Changing a minibinder against a Lactobacillus transcriptional regulator

The target is a helix-turn-helix transcriptional regulator from Lactobacillus taiwanensis.

Target sequence: MSYVEYGKTKDKKEQKQVNVRKAYIINRLPYITQYVNNHYQEELNLALIANKCNISKEYLARFFKKEMELTVETYLNNVRVEHAYQELKKQKKNLTQVAIDNGFSSIRTMNRAFEKL

Starting binder sequence: MRVRRRIRRLRREFGLSDKQVRVLRRLYREFGLSDDQLRYFAQNIASYKEDEKEMLRDFRIIPRILGIRPPRPFRRALR

The two are predicted to dock like this:
């Protein structure tokens, strides 16, 4: 009787710890990509994103590269380019404004990001 | 002839300098801009740098991004 209850209680505690660790690991990549997808217009760097995720910059870089097979910087630029392209197609906004609104410092920087694709 | 009148009109409307007009004409010749595209570039050039080379460098890539001049079909050379 008690050994069964002890075993179930220990198993439940261990399972809760495993579930917490698994949830943390599983949610880390979507949290990073969601953060980038929602903040691409702002000045972003690896340090800021790592701080938001409560991990080191070095760990973030290795983790993201392993999971996505590209750097966080490359992912950010791809997101920025996609949104900038949709605005450019409309041919309504000033080109410098399109660049700035999508997180690029200039038309030249935006063009270089397009050329990498 | 027709494009000369349009560029002259755009020059007056946006206050383009001689250098800016030259850049606009180069973009038209290189990419065959429509009337709406010509106006769009004129507006953007008007508020940009006055260095002719920098304007051309920066604005030449935009028509390619927009697909304004389709890429030439790939051809097998020496078929």
């Amino acid at each position: 009787m008690s050994y069964v209850e002890y075993g179930k209680t220990k198993d439940k505690k261990e399972q809760k710890q495993v579930n917490v660790r698994k949830a943390y690991i599983i949610n880390r990549l979507p949290y990073i990509t969601q953060y980038v997808n929602n903040h691409y217009q702002e000045e972003l760097n690896l340090a800021l994103i790592a701080n938001k995720c409560n991990i080191s910059k070095e760990y973030l870089a290795r983790f993201f590269k392993k999971e996505m097979e590209l750097t966080v910087e490359t992912y950010l630029n791809n997101v920025r380019v996609e949104h900038a392209y949709q605005e450019l197609k409309k041919q309504k906004k000033n080109l410098t404004q399109v660049a700035i609104d999508n997180g690029f410092s200039s038309i030249r920087t935006m063009n270089r990001a397009f050329e990498k694709l | 002839m027709r494009v000369r009148r349009r560029i002259r009109r755009l020059r007056r409307e946006f206050g383009l300098s001689d250098k800016q007009v030259r850049v606009l004409r180069r973009l038209y010749r290189e990419f065959g801009l429509s009337d709406d595209q010509l106006r769009y570039f004129a507006q953007n050039i008007a508020s940009y740098k006055e260095d002719e080379k920098e304007m051309l460098r920066d604005f030449r890539i935009i028509p390619r991004i927009l697909g304004i001049r389709p890429p030439r079909p790939f051809r097998r050379a020496l078929r």

All structures here are computer models, and all effects on binding are predicted from them, not measured.

Round 1. In the binder's fourth helix, Ile61 rests against the target's Asn111 and Glu115. What comes of changing isoleucine 61 to threonine?

Prediction: The design is expected to bind more tightly and becomes the parent, the design on which further changes are made. Thr61 keeps the contact with Asn111. A small polar side chain probably suits these polar neighbours better than a hydrocarbon does.

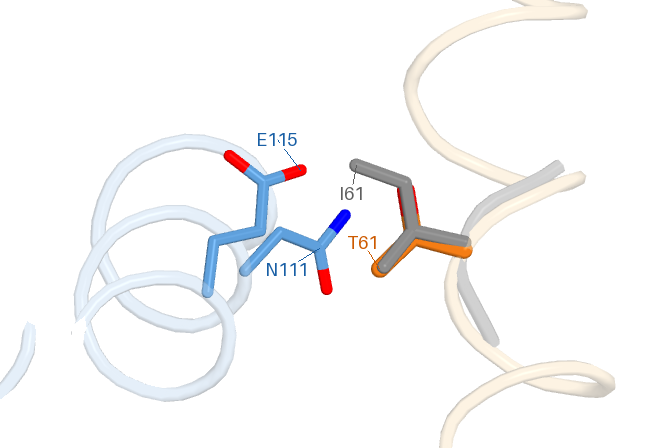
Isoleucine 61 to threonine, with the old side chain in gray, the new one in orange, and the target's Asn111 and Glu115 in blue. In every panel, a dashed line is a polar contact in that particular model; a bond that most other predictions lack is treated as absent in the text.

Round 2. The binder's Gln43, in helix 3, has no lasting target contact, while its Ile62, in helix 4, lies against the target's Leu88 and Leu95. What follows from changing glutamine 43 to leucine and isoleucine 62 to leucine?

Prediction: This variant is predicted to bind much more weakly, and the parent stays. No reliable bound arrangement emerges. The target's leucines may need the shape of isoleucine, but either change could be responsible.

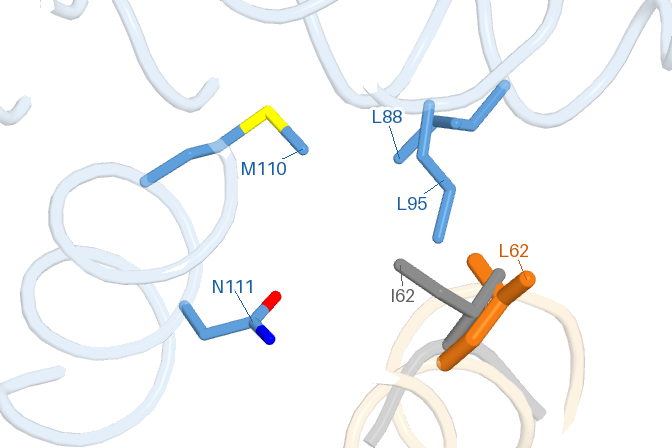
Isoleucine 62 to leucine, beside the target's Leu88, Leu95, Met110 and Asn111.

Round 3. What about glutamine 43 to leucine alone, at that binder position with no steady partner on the target?

Prediction: It is modelled to bind more weakly and is dropped. Leu43 finds no partner either, so contacts do not explain the loss. The decline is smaller than in round 2, suggesting that Leu62 added harm there.

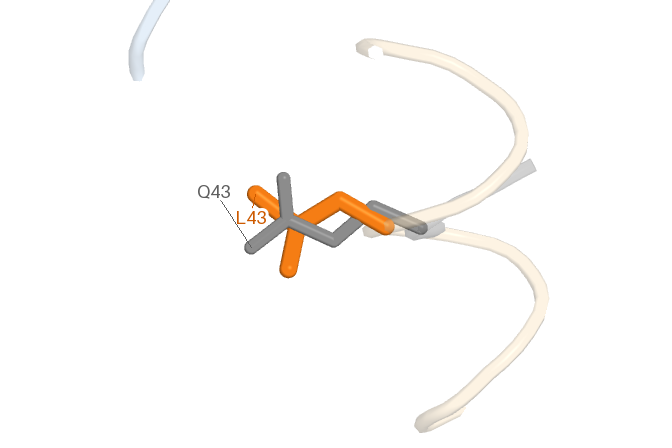
Glutamine 43 to leucine, with no target residue near enough to show.

Round 4. The binder's loop residue Tyr48 touches the target's Ile107. Its Asp58, in helix 4, forms a salt bridge with the target's Arg108 and a backbone hydrogen bond to Asn111. How does it fare with tyrosine 48 to aspartate and aspartate 58 to leucine?

Prediction: It is expected to bind much more weakly, so neither change is kept. The binder cannot be placed with confidence, plausibly because an aromatic contact and a charge pair are removed together.

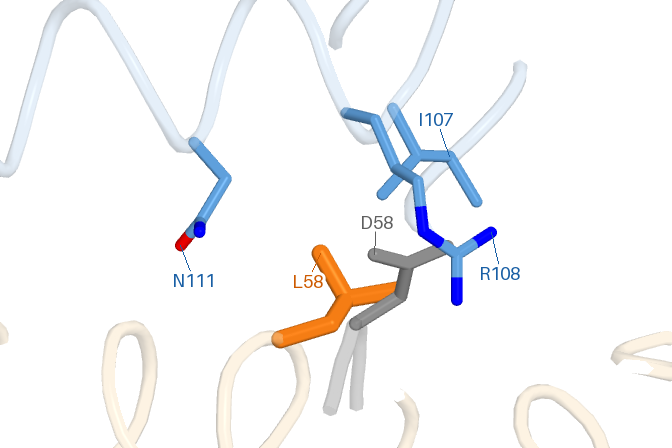
Aspartate 58 to leucine, with the target's Ile107, Arg108 and Asn111.

Round 5. The binder's Asp58 engages the target's Arg108 and Asn111, and its loop residue Ile68 grazes the target's Gln91. What is the effect of aspartate 58 to tryptophan with isoleucine 68 to tryptophan?

Prediction: Much weaker binding is predicted, and the parent stands. The complex is too uncertain to read contacts from. Tryptophan cannot supply the salt bridge, and either large ring may be hard to accommodate.

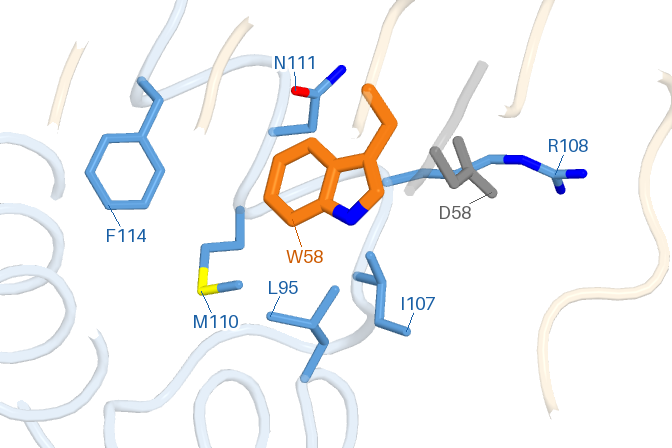
Aspartate 58 to tryptophan, among target residues including Ile107, Arg108 and Asn111.

Round 6. Neither Pro63, in the binder's fourth helix, nor Pro71, in a binder loop, stays in touch with the target. What happens with proline 63 to alanine and proline 71 to arginine?

Prediction: The design is predicted to bind more tightly, and both changes enter the parent. Neither new residue holds a target contact. Elsewhere, the binder's Glu50 gains a salt bridge with the target's Arg108, its Glu54 leans on that arginine, and its Thr61 hydrogen-bonds to the target's Glu115, while its Leu66 leaves the target's Lys89. Proline disrupts helices, so Ala63 may steady helix 4, though its share cannot be separated from that of Arg71.

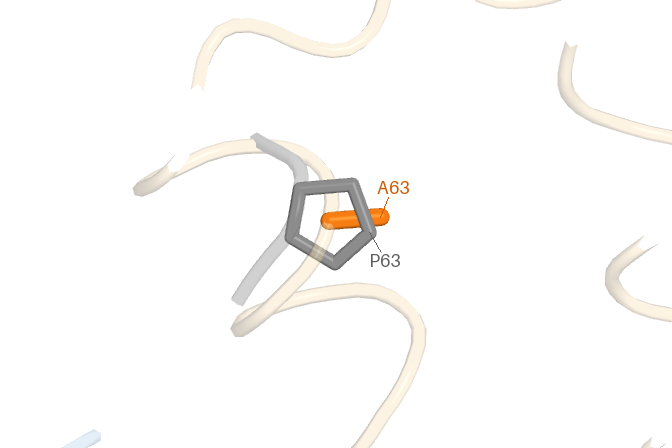
Proline 63 to alanine, with no target residue close enough to draw.

Round 7. The binder's Tyr40, in helix 3, lies on the target's Gln91 and Leu95 and hydrogen-bonds to the backbone of Lys93. Its Phe59, in helix 4, also meets Leu95. What results from tyrosine 40 to histidine and phenylalanine 59 to threonine?

Prediction: The variant is computed to bind much more weakly and is set aside. It yields no trustworthy complex. Both replacements are smaller and more polar, which probably leaves Leu95 poorly covered.

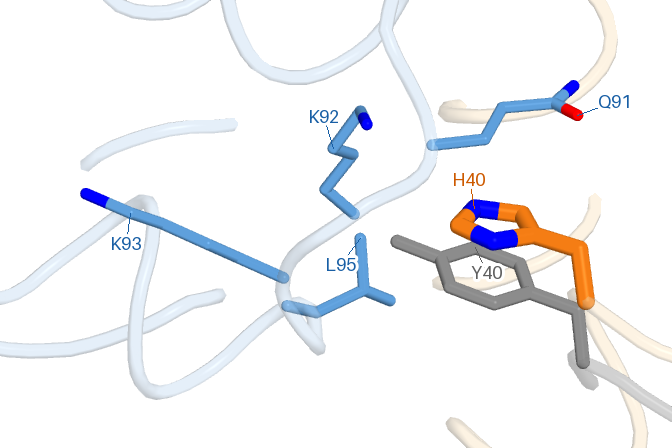
Tyrosine 40 to histidine, near the target's Gln91, Lys92, Lys93 and Leu95.

Round 8. The binder's Gln37, in helix 3, only brushes the target's Gln91, and its Met55, in helix 4, has no regular target contact. What do glutamine 37 to asparagine and methionine 55 to proline do?

Prediction: This design is expected to bind more tightly and is the new parent. Asn37 hydrogen-bonds to Gln91, and the binder's Ser47 to the target's Asn94. The binder's Glu50 and Glu54 give up salt bridges with the target's Arg108, and Glu50 settles against the target's Ser106, bonding to the backbone of Ile107. The shorter amide may fit better, or proline at the start of helix 4 may shape the preceding loop, but neither change is tested alone.

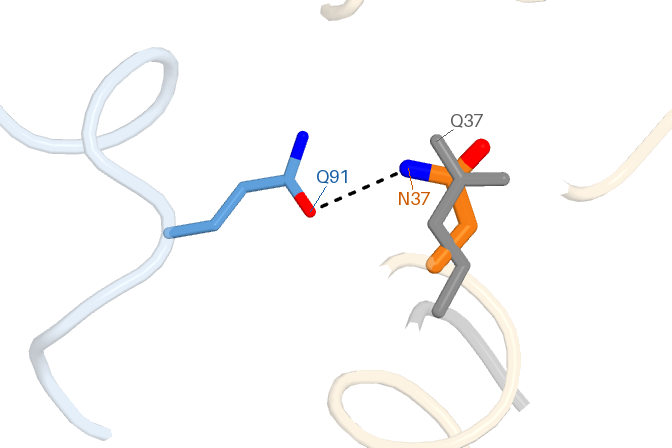
Glutamine 37 to asparagine, beside the target's Gln91.

Round 9. In the binder's third helix, Asp36 skims the target's Gln91, while Tyr40 contacts the target's Gln91, Lys93 and Leu95. What follows aspartate 36 to leucine with tyrosine 40 to serine?

Prediction: Binding is predicted to be much weaker, and the parent is retained. The binder's placement becomes uncertain. Serine keeps a hydroxyl but probably lacks the reach and surface to replace tyrosine, and Leu36 may also contribute.

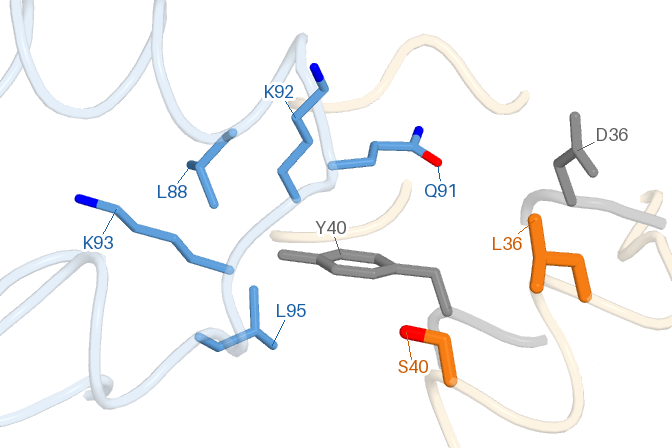
Tyrosine 40 to serine and aspartate 36 to leucine, with target residues including Gln91, Lys93 and Leu95.

Round 10. The binder's Asn44, in helix 3, hydrogen-bonds to the target's Asn94 and the backbone of Leu95. Its Leu66, in helix 4, sits against the target's Leu88 and Gln91. How do asparagine 44 to tryptophan and leucine 66 to tyrosine turn out?

Prediction: The design is modelled to bind much more weakly and is discarded. No dependable structure results. Tryptophan cannot reproduce the amide's hydrogen bonding, and both larger side chains may crowd the interface.

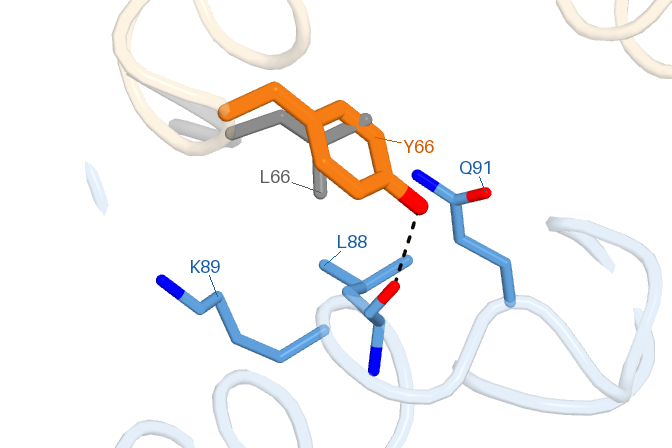
Leucine 66 to tyrosine, with the target's Leu88, Lys89 and Gln91.

Round 11. The binder's Tyr40 meets the target's Gln91, Lys93 and Leu95, and its Leu66 meets the target's Leu88 and Gln91. What if the changes are tyrosine 40 to isoleucine and leucine 66 to methionine?

Prediction: The parent stays, as the variant is expected to bind much more weakly. Ile40 holds no target contact, and Met66 hardly reaches Leu88. Despite some new contacts elsewhere, hydrogen bonds to the target's Gln91 and Asn94 disappear. The tyrosine may be what holds helix 3 in position along this target loop.

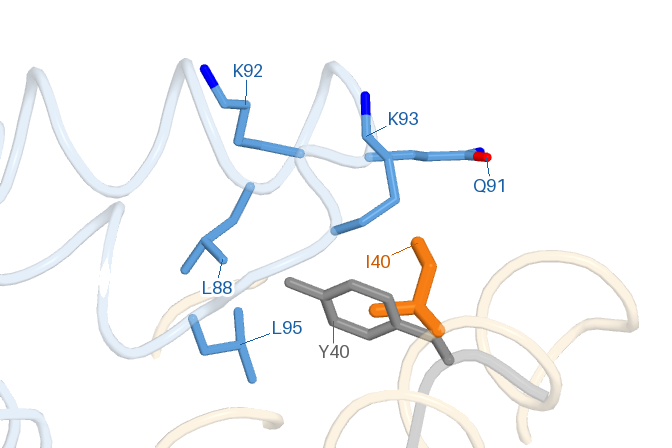
Tyrosine 40 to isoleucine, with target residues including Gln91, Lys93 and Leu95.

Round 12. The binder's Phe59 presses against the target's Leu95. What does phenylalanine 59 to valine do by itself?

Prediction: The binder is predicted to bind much more weakly, so Phe59 remains. Valine scarcely reaches Leu95. The binder's Asn44 and Ser47 lose their hydrogen bonds to the target's Asn94, and its Tyr48 parts from the target's Ile107. The ring seems to support the surrounding interface in a way that a small hydrophobic group cannot.

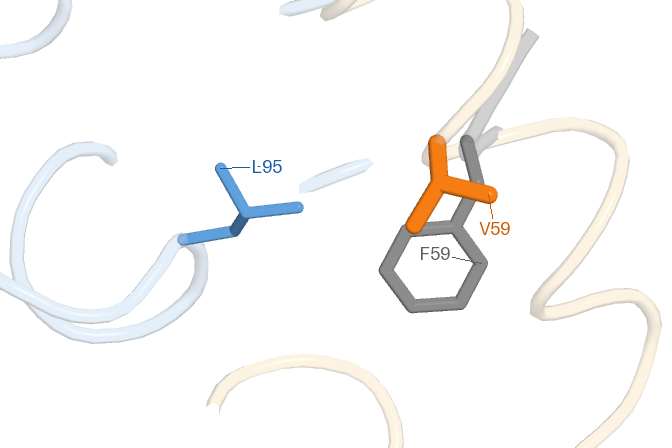
Phenylalanine 59 to valine, beside the target's Leu95.

Round 13. The binder's Phe59 and Ile62 both touch the target's Leu95, and Ile62 also touches the target's Asn111. What comes of phenylalanine 59 to leucine with isoleucine 62 to phenylalanine?

Prediction: Much weaker binding is computed, and both changes are dropped. Leu59 only grazes Leu95, while Phe62 spreads across the target's Leu88, Leu95, Ile107, Met110, Asn111 and Phe114. Hydrogen bonds from helix 3 to the target's Gln91 and Asn94 are lost, so the new ring may gain its contacts by displacing that helix.

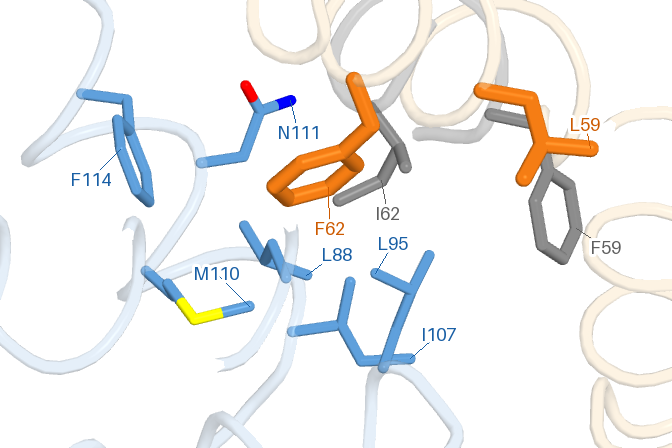
Isoleucine 62 to phenylalanine and phenylalanine 59 to leucine, among target residues including Leu88, Leu95, Met110 and Phe114.

Round 14. The binder's Ser47, in helix 3, hydrogen-bonds to the target's Asn94. Its Asp58 touches the target's Ile107, pairs with Arg108 and bonds to Asn111. What is the result of serine 47 to threonine and aspartate 58 to leucine?

Prediction: The variant is expected to bind much more weakly and is not kept. Thr47 has no steady contact. Leu58 lies on Ile107 and Asn111 without the salt bridge or hydrogen bonds. A new salt bridge from the binder's Arg57 to the target's Glu115 apparently cannot offset the lost polar contacts.

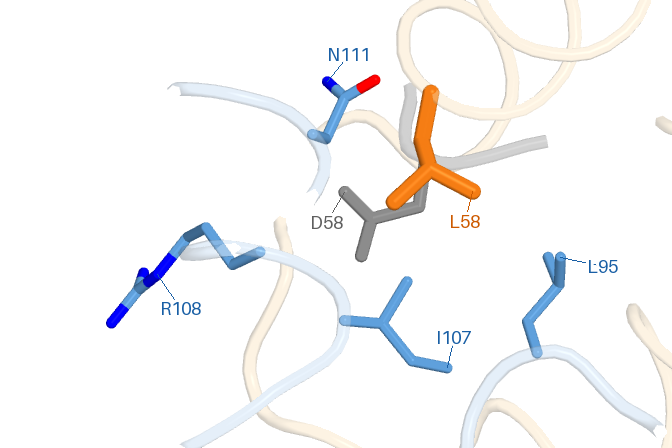
Aspartate 58 to leucine, with the target's Leu95, Ile107, Arg108 and Asn111.

Round 15. The binder's Tyr40 contacts the target's Gln91, Lys93 and Leu95. Its Arg57, in helix 4, sits near the target's Arg108 and Arg112, which share its positive charge. What happens with tyrosine 40 to glutamate and arginine 57 to lysine?

Prediction: The design is predicted to bind much more weakly, leaving the parent in place. Its bound position is unresolved. Lysine preserves the charge, so the likelier cause is an acid replacing the ring beside Leu95.

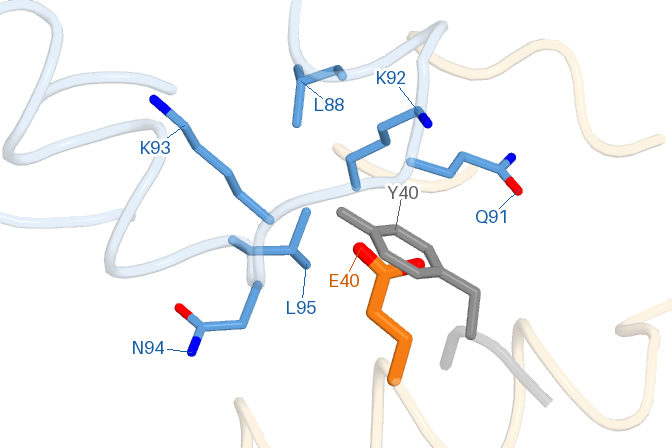
Tyrosine 40 to glutamate, with target residues including Gln91, Lys93, Asn94 and Leu95.

Round 16. Given the hydrogen bond from the binder's Ser47 to the target's Asn94, what does serine 47 to threonine do alone?

Prediction: It is modelled to bind about as tightly as the parent, which is retained. Threonine makes the same bond, so either hydroxyl appears to serve. This points to Leu58 as the main problem in round 14.

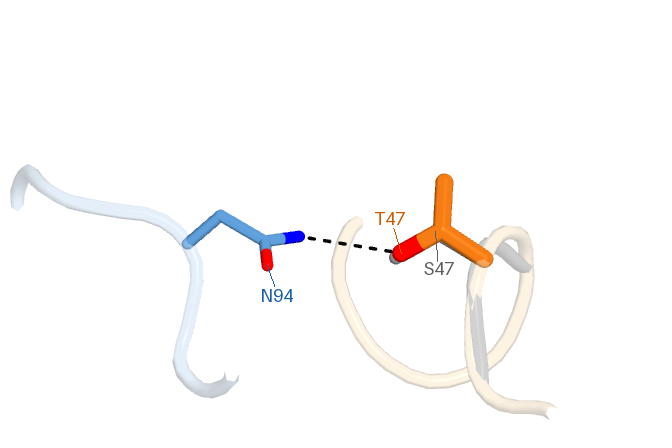
Serine 47 to threonine, beside the target's Asn94.

Round 17. The binder's loop residue Glu50 rests on the target's Ser106 and Ile107 and hydrogen-bonds to the backbone of Ile107 and Arg108. Its Phe59 meets the target's Leu95. How do glutamate 50 to aspartate and phenylalanine 59 to leucine fare?

Prediction: The variant is expected to bind more weakly and is set aside. Asp50 loses hold of the target, Leu59 makes only glancing contact with Leu95, and the binder's Asp51 loses its salt bridge to Arg108. Both replacements may be too short. The loss is milder than in round 13, which also had Leu59, suggesting that Phe62 was costly there.

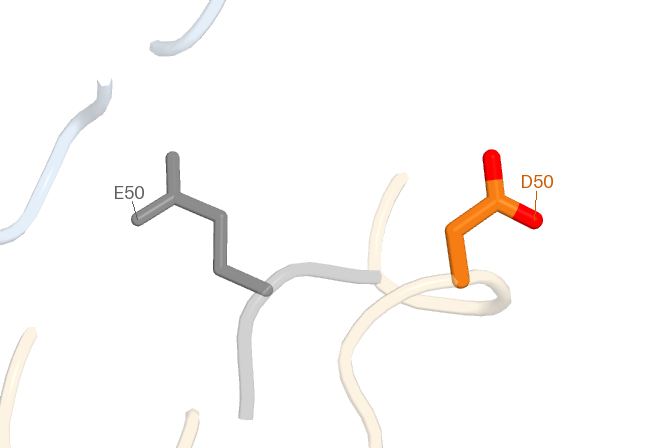
Glutamate 50 to aspartate, with the old binder overlaid on the new pose and no target residue near enough to draw.

Round 18. In the binder's fourth helix, Asp58 engages the target's Ile107, Arg108 and Asn111, and Ile65 lies against the target's Tyr85 and Phe114. What follows aspartate 58 to asparagine with isoleucine 65 to methionine?

Prediction: This design is computed to bind much more weakly, so the parent stays. Asn58 still bonds to Asn111 but loses Ile107 and the salt bridge with Arg108. Met65 keeps Phe114 and trades Tyr85 for the target's Leu88. The charge at position 58 probably matters, although the altered packing may too.

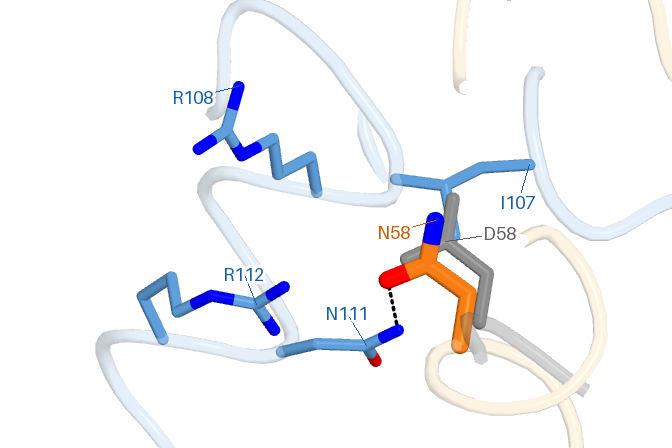
Aspartate 58 to asparagine, with the target's Ile107, Arg108, Asn111 and Arg112.

Round 19. The binder's loop residue Glu54 brushes the target's Arg108. Its Thr61 touches the target's Asn111 and hydrogen-bonds to Glu115. What do glutamate 54 to tryptophan and threonine 61 to lysine bring?

Prediction: The variant is predicted to bind more weakly and is not carried forward. Trp54 has no lasting target contact. Lys61 forms a salt bridge with Glu115, but the binder's Asp58 loses its own with Arg108, which may be the more valuable pairing.

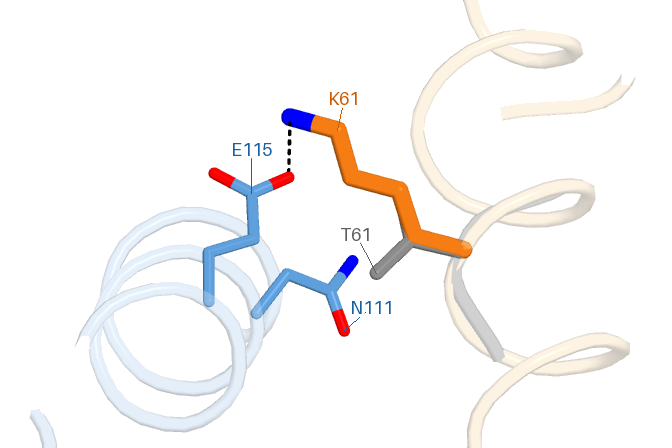
Threonine 61 to lysine, beside the target's Asn111 and Glu115.

The best design is the parent from round 8, which has a confidently modelled interface and is predicted to bind much more tightly than the starting binder. It carries glutamine 37 to asparagine, methionine 55 to proline, isoleucine 61 to threonine, proline 63 to alanine and proline 71 to arginine.

Final binder sequence: MRVRRRIRRLRREFGLSDKQVRVLRRLYREFGLSDDNLRYFAQNIASYKEDEKEPLRDFRTIARILGIRPRRPFRRALR

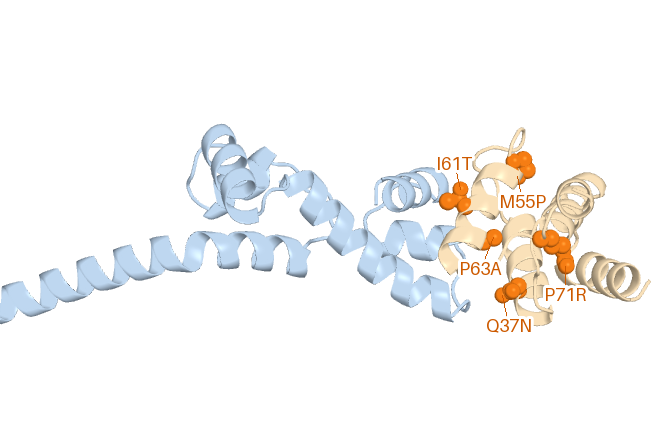
The whole final complex, with the target in pale blue, the binder in pale orange, and side chains that differ from the start as orange spheres.

Against this target, the predictions favor a binder that surrounds the target's Leu95 with aromatic rings at binder positions 40 and 59 and isoleucine at 62. The binder's Ile65 and Leu66 extend that hydrophobic surface to the target's Tyr85, Leu88 and Phe114.

Around this core they favor well-fitted polar groups: short amides at binder positions 37 and 44 and a hydroxyl at 47 for the target's Gln91 and Asn94, glutamate at 50 for the target's backbone at Ile107 and Arg108, aspartate at 58 for its Arg108 and Asn111, and threonine at 61 beside its Glu115. Proline appears acceptable at the start of helix 4 and less welcome within it, though this, like much of the advice, rests on paired changes.

The predictions disfavor shrinking either aromatic residue, removing the charge at 58, placing leucine at 43, or adding large rings at 44, 62 or 66. They also suggest that extra packing or a new salt bridge is a poor trade when existing polar contacts are lost.